# Redesigning a nanobody against a bacterial lipoprotein

The starting design is a 125-residue nanobody directed at a bacterial periplasmic or secreted lipoprotein, possibly a single domain of it.

Target sequence: MKPISGKELSRAVERRGWELLRVAGSHHIYGKQGSVVRLSIPIHGNTPLKTGLLRHLMKMAEVGEDEI

Starting nanobody: EVQLVESGGGLVQPGGSLRLSCAASGFTFSDYYMSWVRQAPGKGLEWVATIGAGGRRAYYVDSVKGRFTISRDNAKKSLYLQMNSLRAEDTAVYYCAREAAGGFYYDALEGIDHRGQGTLVTVSS

Backbone model:
Amino acid sequence: MKPISGKELSRAVERRGWELLRVAGSHHIYGKQGSVVRLSIPIHGNTPLKTGLLRHLMKMAEVGEDEI
Amino acid sequence: EVQLVESGGGLVQPGGSLRLSCAASGFTFSDYYMSWVRQAPGKGLEWVATIGAGGRRAYYVDSVKGRFTISRDNAKKSLYLQMNSLRAEDTAVYYCAREAAGGFYYDALEGIDHRGQGTLVTVSS
Repeated sequence: MKPISGKELSRAVERRGWELLRVAGSHHIYGKQGSVVRLSIPIHGNTPLKTGLLRHLMKMAEVGEDEI
Repeated sequence: EVQLVESGGGLVQPGGSLRLSCAASGFTFSDYYMSWVRQAPGKGLEWVATIGAGGRRAYYVDSVKGRFTISRDNAKKSLYLQMNSLRAEDTAVYYCAREAAGGFYYDALEGIDHRGQGTLVTVSS
């Protein structure tokens, strides 16, 4: 799994139609038309996301490893 | 204390319309994303629609798109659901729900920090 930051993941999910709903502290909260899912992406500069969280968010957003 | 009070439910024939209302009190209504969620008999809770704090963006489950319209009036602290072209499958208790402003959650149902007692909508011929 390639380590990426919350900023990089945010750009990837935006390309898949996820929209920023709001910012809550360090977390950017995304939603998508037709989906109950909320993506809560922590943004800490260029710090890579923890691998477990990254994998979970990618699964929920339906973003493949080749898209990051 | 946070209070959400739904009204406007009732019995309606298929193809009919209803307008649900929700009166909010005890919090700054205009700061919160609000949702309608529903629970059909014998089923779990289902997300129906969400509206942004300013009322400009709305999101719907696919099964209600084009038939339901969520709206809000921040001056009256009120949330609405206009339901058109109703089907038997829309029969449920409908709840007005507040989505938490912060915290960590993975979907709009987990994000509900308060909901009302609900209003029953029955679609039956």

Numbering runs sequentially along each chain rather than by an antibody scheme, and residues belong to the binder unless identified as the target's. All structures and outcomes are computed, and none has been confirmed by experiment.

The nanobody sits against the target's strands using all three of its binding loops, CDR1 to CDR3. Tyr33 of CDR1 rests on target Leu21 and Arg22, while Arg57 and Tyr59 of CDR2 meet target Glu19. In CDR3, Glu99 forms salt bridges with target Arg22 and Arg38, and the backbones of Tyr106 and Ala108 pair with those of target Arg38 and Val36. Framework Trp47 covers the target loop from Gly34 to Val36.

Each trial modifies the running best, initially this design, and its swaps are carried forward only if the prediction improves.

## Trial 1: Positions 57, 102 and 107

If the binder takes tyrosine in place of both Arg57 and Gly102, and asparagine in place of Asp107, its complex is predicted to form less readily. Arg57 originally makes a salt bridge with target Glu19, Gly102 grazes target Ala24, and Asp107 lies against target Val36. Tyrosine cannot preserve that charge pair, but the variant has no reliable placement, so the cause remains open.

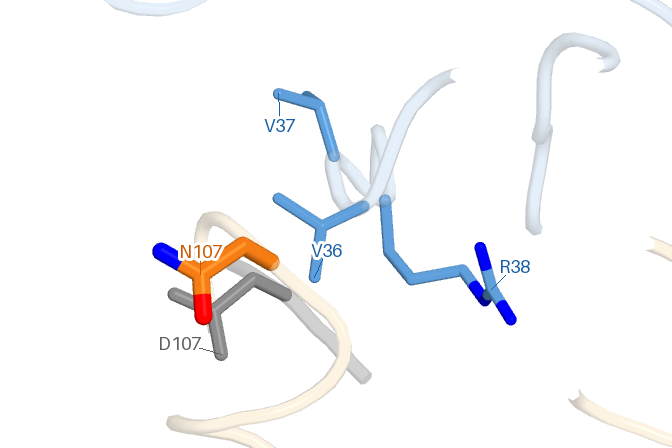
Asparagine in place of Asp107 near target Val36 and Arg38, with the old side chain gray, the new one orange and the target's residues blue. These views use one predicted model apiece and draw its polar contacts as dashes; the discussion ignores those that don't recur across predictions.

## Trial 2: Positions 107 and 109

Consider phenylalanine in place of Asp107 and proline in place of Leu109. The prediction is reduced binding. Both original residues lie by target Val36, Leu109 only marginally, and the new contacts are uncertain. A bulky ring and a rigid proline on either side of Ala108 may disturb its backbone pairing.

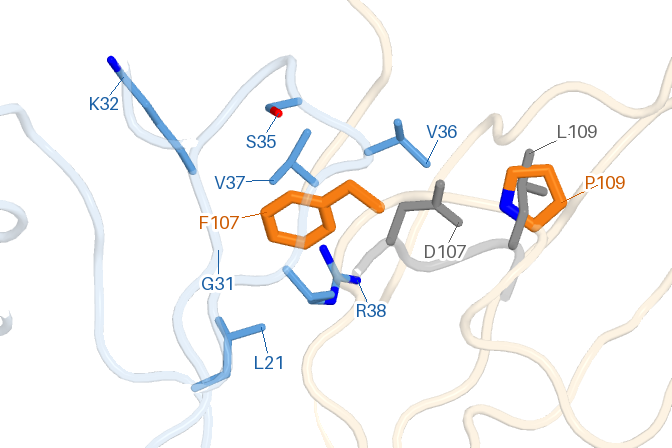
Phenylalanine in place of Asp107 and proline in place of Leu109, laid onto the earlier pose near target Ser35, Val36 and Arg38.

## Trial 3: Positions 33 and 106

With serine in place of Tyr33 and tryptophan in place of Tyr106, predicted affinity sinks below that of the running best. Tyr33 covers target Leu21 and Arg22 and hydrogen-bonds to the former's backbone, while Tyr106 leans on target His56. The variant cannot be positioned with confidence, though serine plausibly leaves too little side chain for packing.

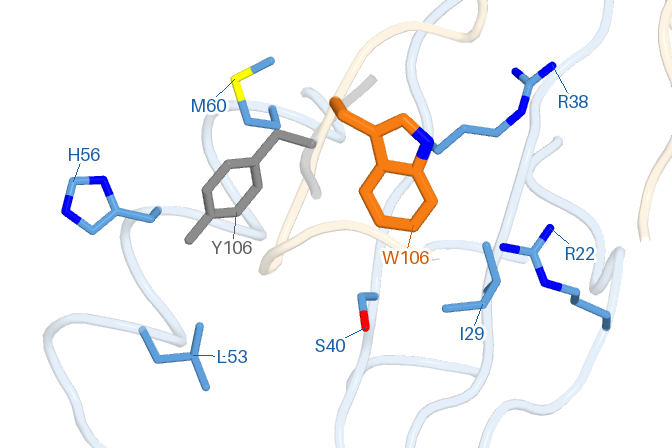
Tryptophan in place of Tyr106, with target Arg38, Leu53, His56 and Met60.

## Trial 4: Position 106

The mutant with only tryptophan in place of Tyr106 is expected to bind more avidly than the running best. The backbone bond to target Arg38 survives, and the larger ring reaches target Leu53 and Leu57 as well as His56. Covering these nonpolar helix residues probably supplies the gain, and the result points to Ser33 as the liability in trial 3. Trp106 is carried forward.

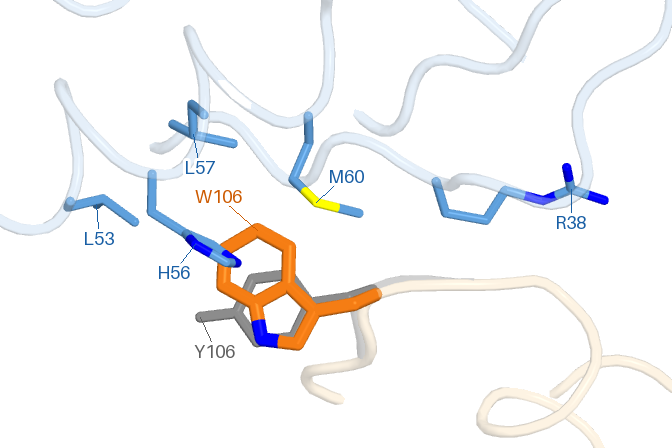
Tryptophan in place of Tyr106, beside target Leu53, His56 and Leu57.

## Trial 5: Positions 99 and 104

If the binder receives histidine in place of Glu99 and valine in place of Phe104, the modelled complex forms far less readily. Glu99 pairs with target Arg22 and Arg38, and Phe104 contacts target His27 and Ser40. No dependable arrangement emerges for the variant. Removing a negative charge beside the arginines could be costly, as could shrinking the ring to valine.

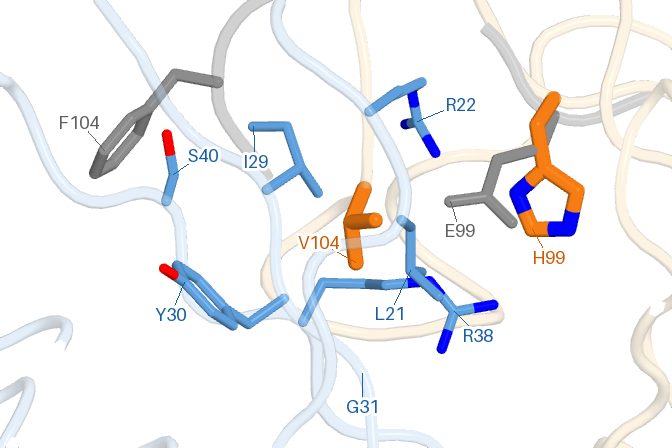
Histidine in place of Glu99 and valine in place of Phe104, laid onto the earlier pose near target Arg22, Arg38 and Ser40.

## Trial 6: Positions 59 and 100

Take leucine in place of Tyr59 and serine in place of Ala100. The prediction is greatly enhanced binding. Leu59 gives up tyrosine's hydrogen bond to target Glu19 and settles against target Leu21, Gly31 and Gln33, where a compact nonpolar group may fit better. Ser100 keeps the backbone bond to target Arg22.

Elsewhere, Gly102 and Gly103 gain backbone bonds to target Arg22 and Ser40 respectively, while Glu99 loses its bridge to target Arg22. This trial alone cannot divide the credit, and both swaps are carried forward.

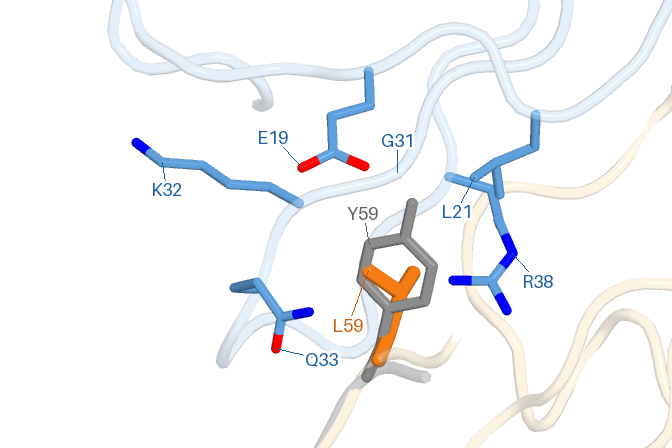
Leucine in place of Tyr59, among target Glu19, Leu21, Gly31 and Gln33.

## Trial 7: Positions 59, 100 and 104

With tyrosine in place of Leu59, alanine in place of Ser100 and isoleucine in place of Phe104, computed affinity falls below that of the running best. Tyr59 regains its bond to target Glu19 and Glu99 its bridge to target Arg22, while Ile104 touches target His27 as phenylalanine does. The backbone bonds from Gly102 and Gly103 disappear, which may outweigh what is restored.

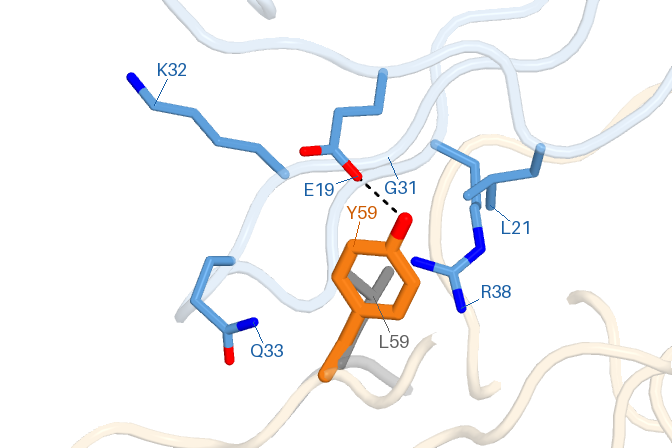
Tyrosine in place of Leu59, among target Glu19, Leu21, Lys32 and Gln33.

## Trial 8: Positions 57 and 101

The mutant with tyrosine in place of Arg57 and glutamine in place of Ala101 is expected to bind far less avidly than the running best. The salt bridge to target Glu19 becomes a simple packing contact, and position 101 loses its backbone bond to target Arg22. Either loss could contribute.

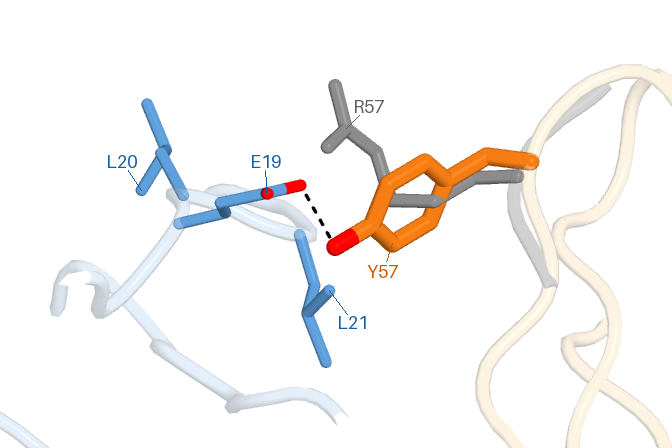
Tyrosine in place of Arg57, beside target Glu19, Leu20 and Leu21.

## Trial 9: Position 57

If the binder has glycine in place of Arg57, its complex is predicted to form far less readily. Arginine pairs with target Glu19 and lies along target Leu21, whereas glycine scarcely reaches either. Because this swap stands alone, it shows that the side chain matters in this design, probably for both its charge and its length.

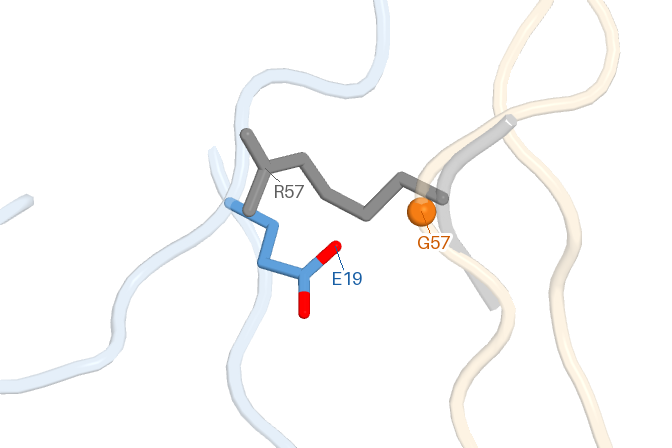
Glycine in place of Arg57 near target Glu19, with the old binder laid onto the new pose.

## Trial 10: Position 104

Consider isoleucine in place of Phe104 by itself. The prediction is weaker binding. Contact with target His27 persists, but Gly102 and Gly103 lose their backbone bonds to target Arg22 and Ser40, as in trial 7. The β-branched isoleucine may alter how this stretch of CDR3 lies.

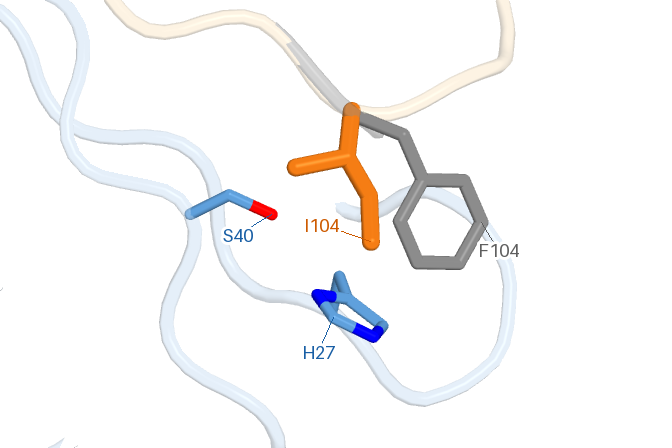
Isoleucine in place of Phe104, beside target His27 and Ser40.

## Trial 11: Positions 100 and 105

With glutamate in place of Ser100 and phenylalanine in place of Tyr105, predicted affinity stays about level with the running best. Glu100 trades a backbone bond to target Arg22 for a salt bridge. Phe105 meets target Met60, giving up tyrosine's hydrogen bond to target Arg22 and its contact with target Arg38. The binder shifts, and Tyr33, Ala58 and Ala101 lose hydrogen bonds while CDR1 gains other contacts. Gains and losses appear to cancel, and neither swap is kept.

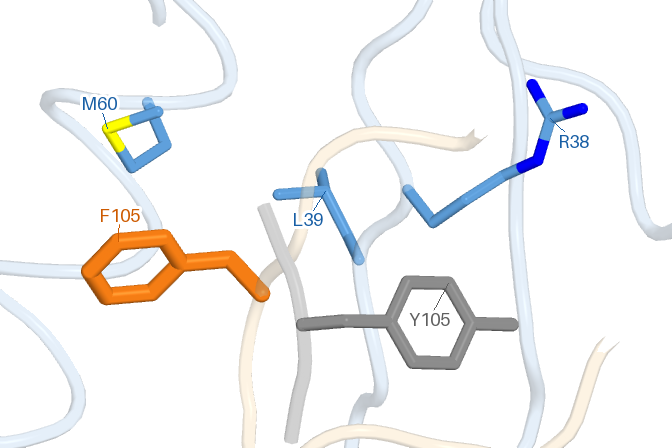
Phenylalanine in place of Tyr105 near target Arg38 and Met60, with the old binder laid onto the new pose.

## Trial 12: Positions 32, 33 and 107

The mutant with aspartate in place of Tyr32, leucine in place of Tyr33 and serine in place of Asp107 is expected to bind more avidly than the running best. Position 32, previously without a steady partner, forms a salt bridge with target Arg22. Leu33 loses tyrosine's hydrogen bond but still covers target Leu21 and Arg22, and Ser107 only brushes target Val36.

Backbone bonds to the target also move, appearing at Asp31 and Ala53 and vanishing at Ala58, Ser100 and Ala101. Complementary charge with preserved nonpolar packing may explain the gain, although no swap is isolated. All three are carried forward.

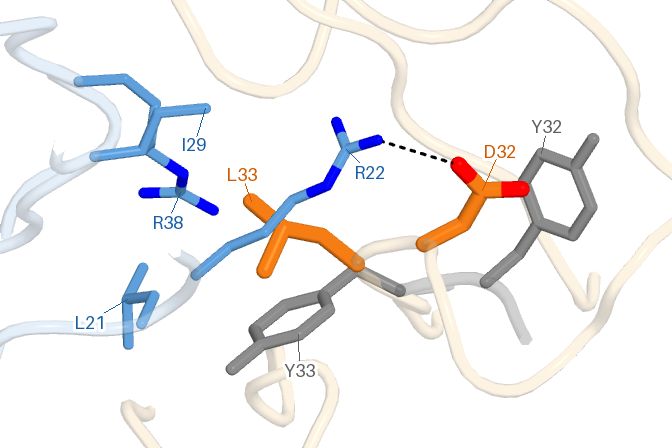
Aspartate in place of Tyr32 and leucine in place of Tyr33, near target Leu21, Arg22 and Ile29.

## Trial 13: Positions 31, 59 and 107

If the binder takes glutamine in place of Asp31, arginine in place of Leu59 and phenylalanine in place of Ser107, the modelled complex forms far less readily. In the running best, the Asp31 backbone bonds to target Arg22, and Leu59 nestles between target Leu21 and residues 31 to 33. The variant's placement is unreliable. A long charged group may suit that niche poorly, or the ring at 107 may crowd target Val36.

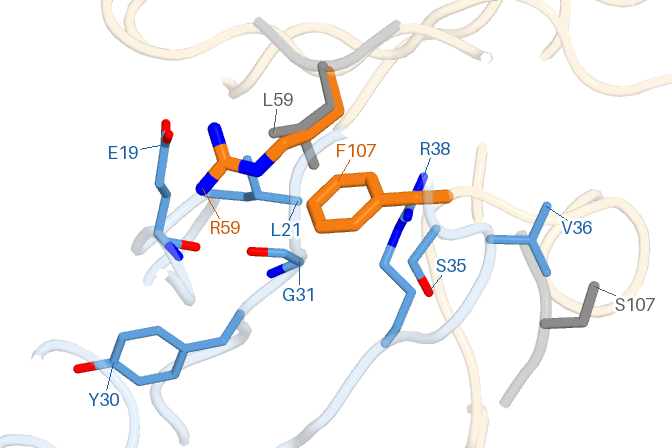
Arginine in place of Leu59 and phenylalanine in place of Ser107, laid onto the earlier pose near target Leu21, Gly31 and Val36.

## Trial 14: Positions 102 and 104

Take alanine in place of Gly102 and isoleucine in place of Phe104. The prediction is essentially unchanged binding. Position 102 has no steady partner in either design. Phe104 now contacts target His27, Pro42 and Leu53, whereas Ile104 contacts target Leu53 and His56. Both pair with the backbone of target Ser40, which may explain why isoleucine is better tolerated than in trial 10, though Ala102 could also compensate. Neither swap is kept.

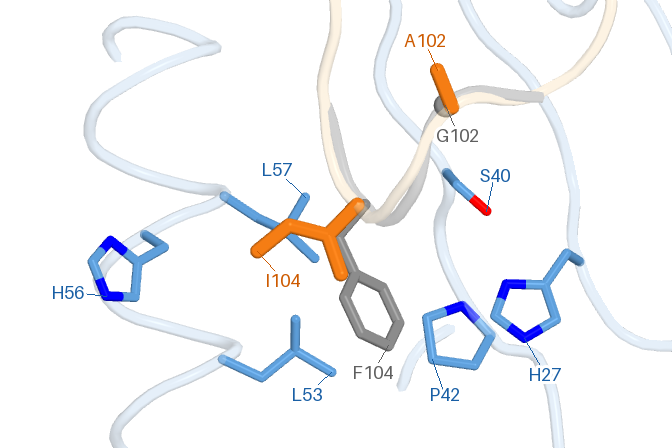
Alanine in place of Gly102 and isoleucine in place of Phe104, with target His27, Ser40, Leu53 and His56.

## Trial 15: Position 52

With leucine in place of Gly52, computed affinity drops below that of the running best. Leucine makes fuller contact with target Leu21, but Asp31 and Asp32 lose their bonds to target Arg22, and Thr50 no longer packs against target Arg38. The added bulk seems to gain a local contact by unsettling others.

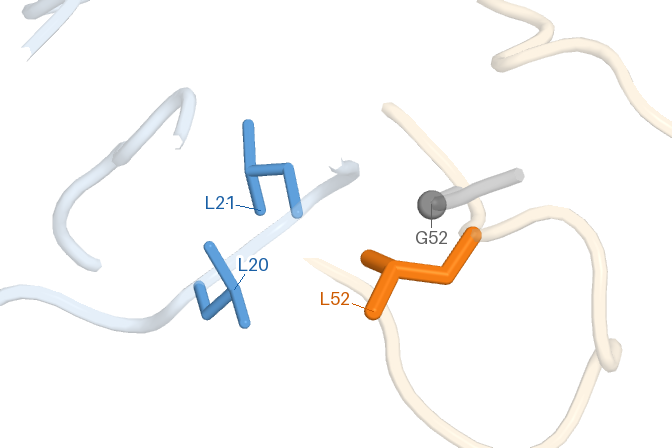
Leucine in place of Gly52, beside target Leu20 and Leu21.

## Trial 16: Positions 59 and 104

The mutant with tyrosine in place of Leu59 and isoleucine in place of Phe104 is expected to bind far less avidly than the running best. The swaps alter the residues facing target Leu21 and His27 respectively, and no trustworthy structure shows the new contacts. Since Ile104 is tolerated in trial 14, suspicion falls mainly on Tyr59.

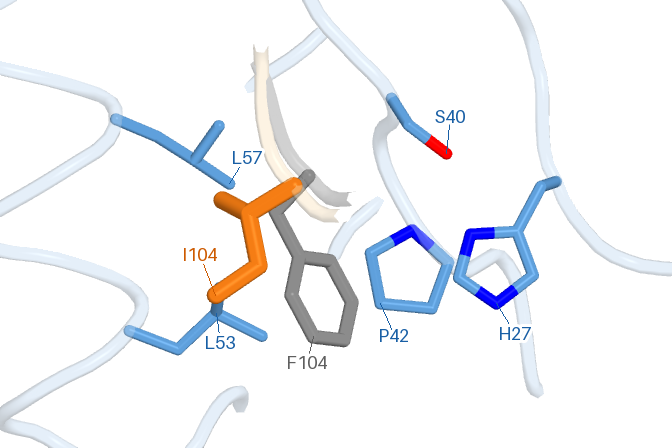
Isoleucine in place of Phe104, near target His27, Pro42 and Leu53.

## Trial 17: Positions 53 and 102

If the binder has glycine in place of Ala53 and alanine in place of Gly102, its complex is predicted to form more readily. Position 53 keeps its backbone pairing with target Leu21, and position 102 still lacks a steady partner, so the contacts do not explain the gain. Both swaps are carried forward.

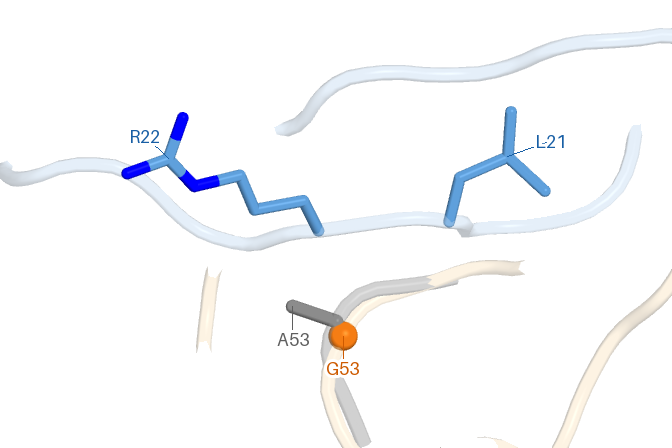
Glycine in place of Ala53, beside target Leu21 and Arg22.

## Trial 18: Position 59

Consider tyrosine in place of Leu59 by itself. The prediction is greatly reduced binding. Tyrosine recovers the hydrogen bond to target Glu19 but loses touch with target Gly31. Gly53 and Tyr60 also lose their backbone pairing with target Leu21 and Gly34. The larger ring probably keeps this region from seating closely, which supports a role for leucine in the gain of trial 6.

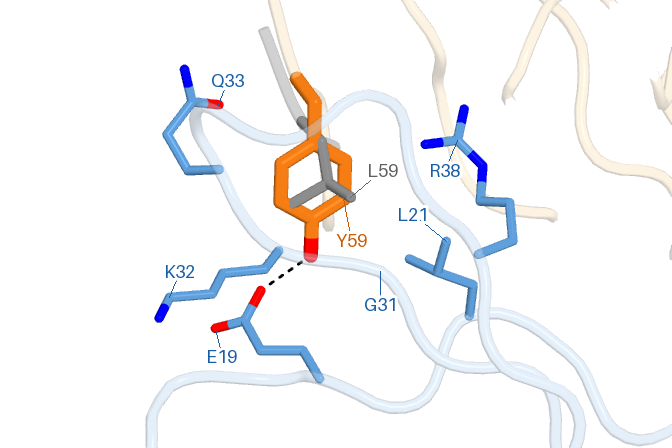
Tyrosine in place of Leu59, with target Glu19, Leu21, Gly31 and Gln33.

## The resulting design and what the target wants

The overall best design comes from trial 17 and is predicted to bind far better than the start. Its new residues are Asp32, Leu33, Gly53, Leu59, Ser100, Ala102, Trp106 and Ser107.

Final nanobody: EVQLVESGGGLVQPGGSLRLSCAASGFTFSDDLMSWVRQAPGKGLEWVATIGGGGRRALYVDSVKGRFTISRDNAKKSLYLQMNSLRAEDTAVYYCARESAAGFYWSALEGIDHRGQGTLVTVSS

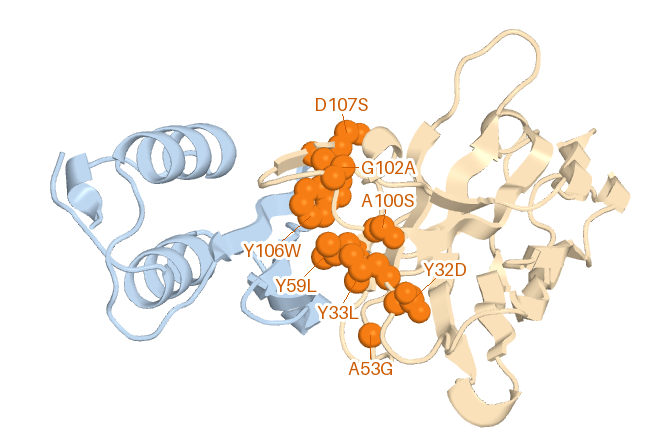
The whole final complex, with the target pale blue, the binder pale orange and the side chains that differ from the start as orange spheres.

The predictions favor a binder that lies close enough for backbone to meet backbone. In the final design, positions 53, 60, 104, 106 and 108 pair with target Leu21, Gly34, Ser40, Arg38 and Val36 respectively. Nonpolar side chains fill in around these bonds. Leucine is clearly preferred to tyrosine at 59, and leucine at 33 maintains the packing on target Leu21. Tryptophan is preferred to tyrosine at 106, where it ends up against target Ile29, Arg38 and Ser40. The rings of Phe104 and Tyr105 cover the target's helix, and Trp47 covers its loop.

The predictions also appear to favor acidic residues near the target's arginines, notably Glu99 against target Arg38. Asp32 and Arg57 form salt bridges in earlier designs that are not evident in the final one, but the large cost of removing Arg57 argues for keeping it.

They disfavor bulk at 52, serine at 33 and, in some settings, isoleucine at 104. Variants with arginine at 59, histidine at 99, phenylalanine at 107 or proline at 109 also fare poorly, although those swaps are never isolated. Above all, the predictions discourage adding a side-chain contact around target Leu21 at the expense of nearby backbone bonds.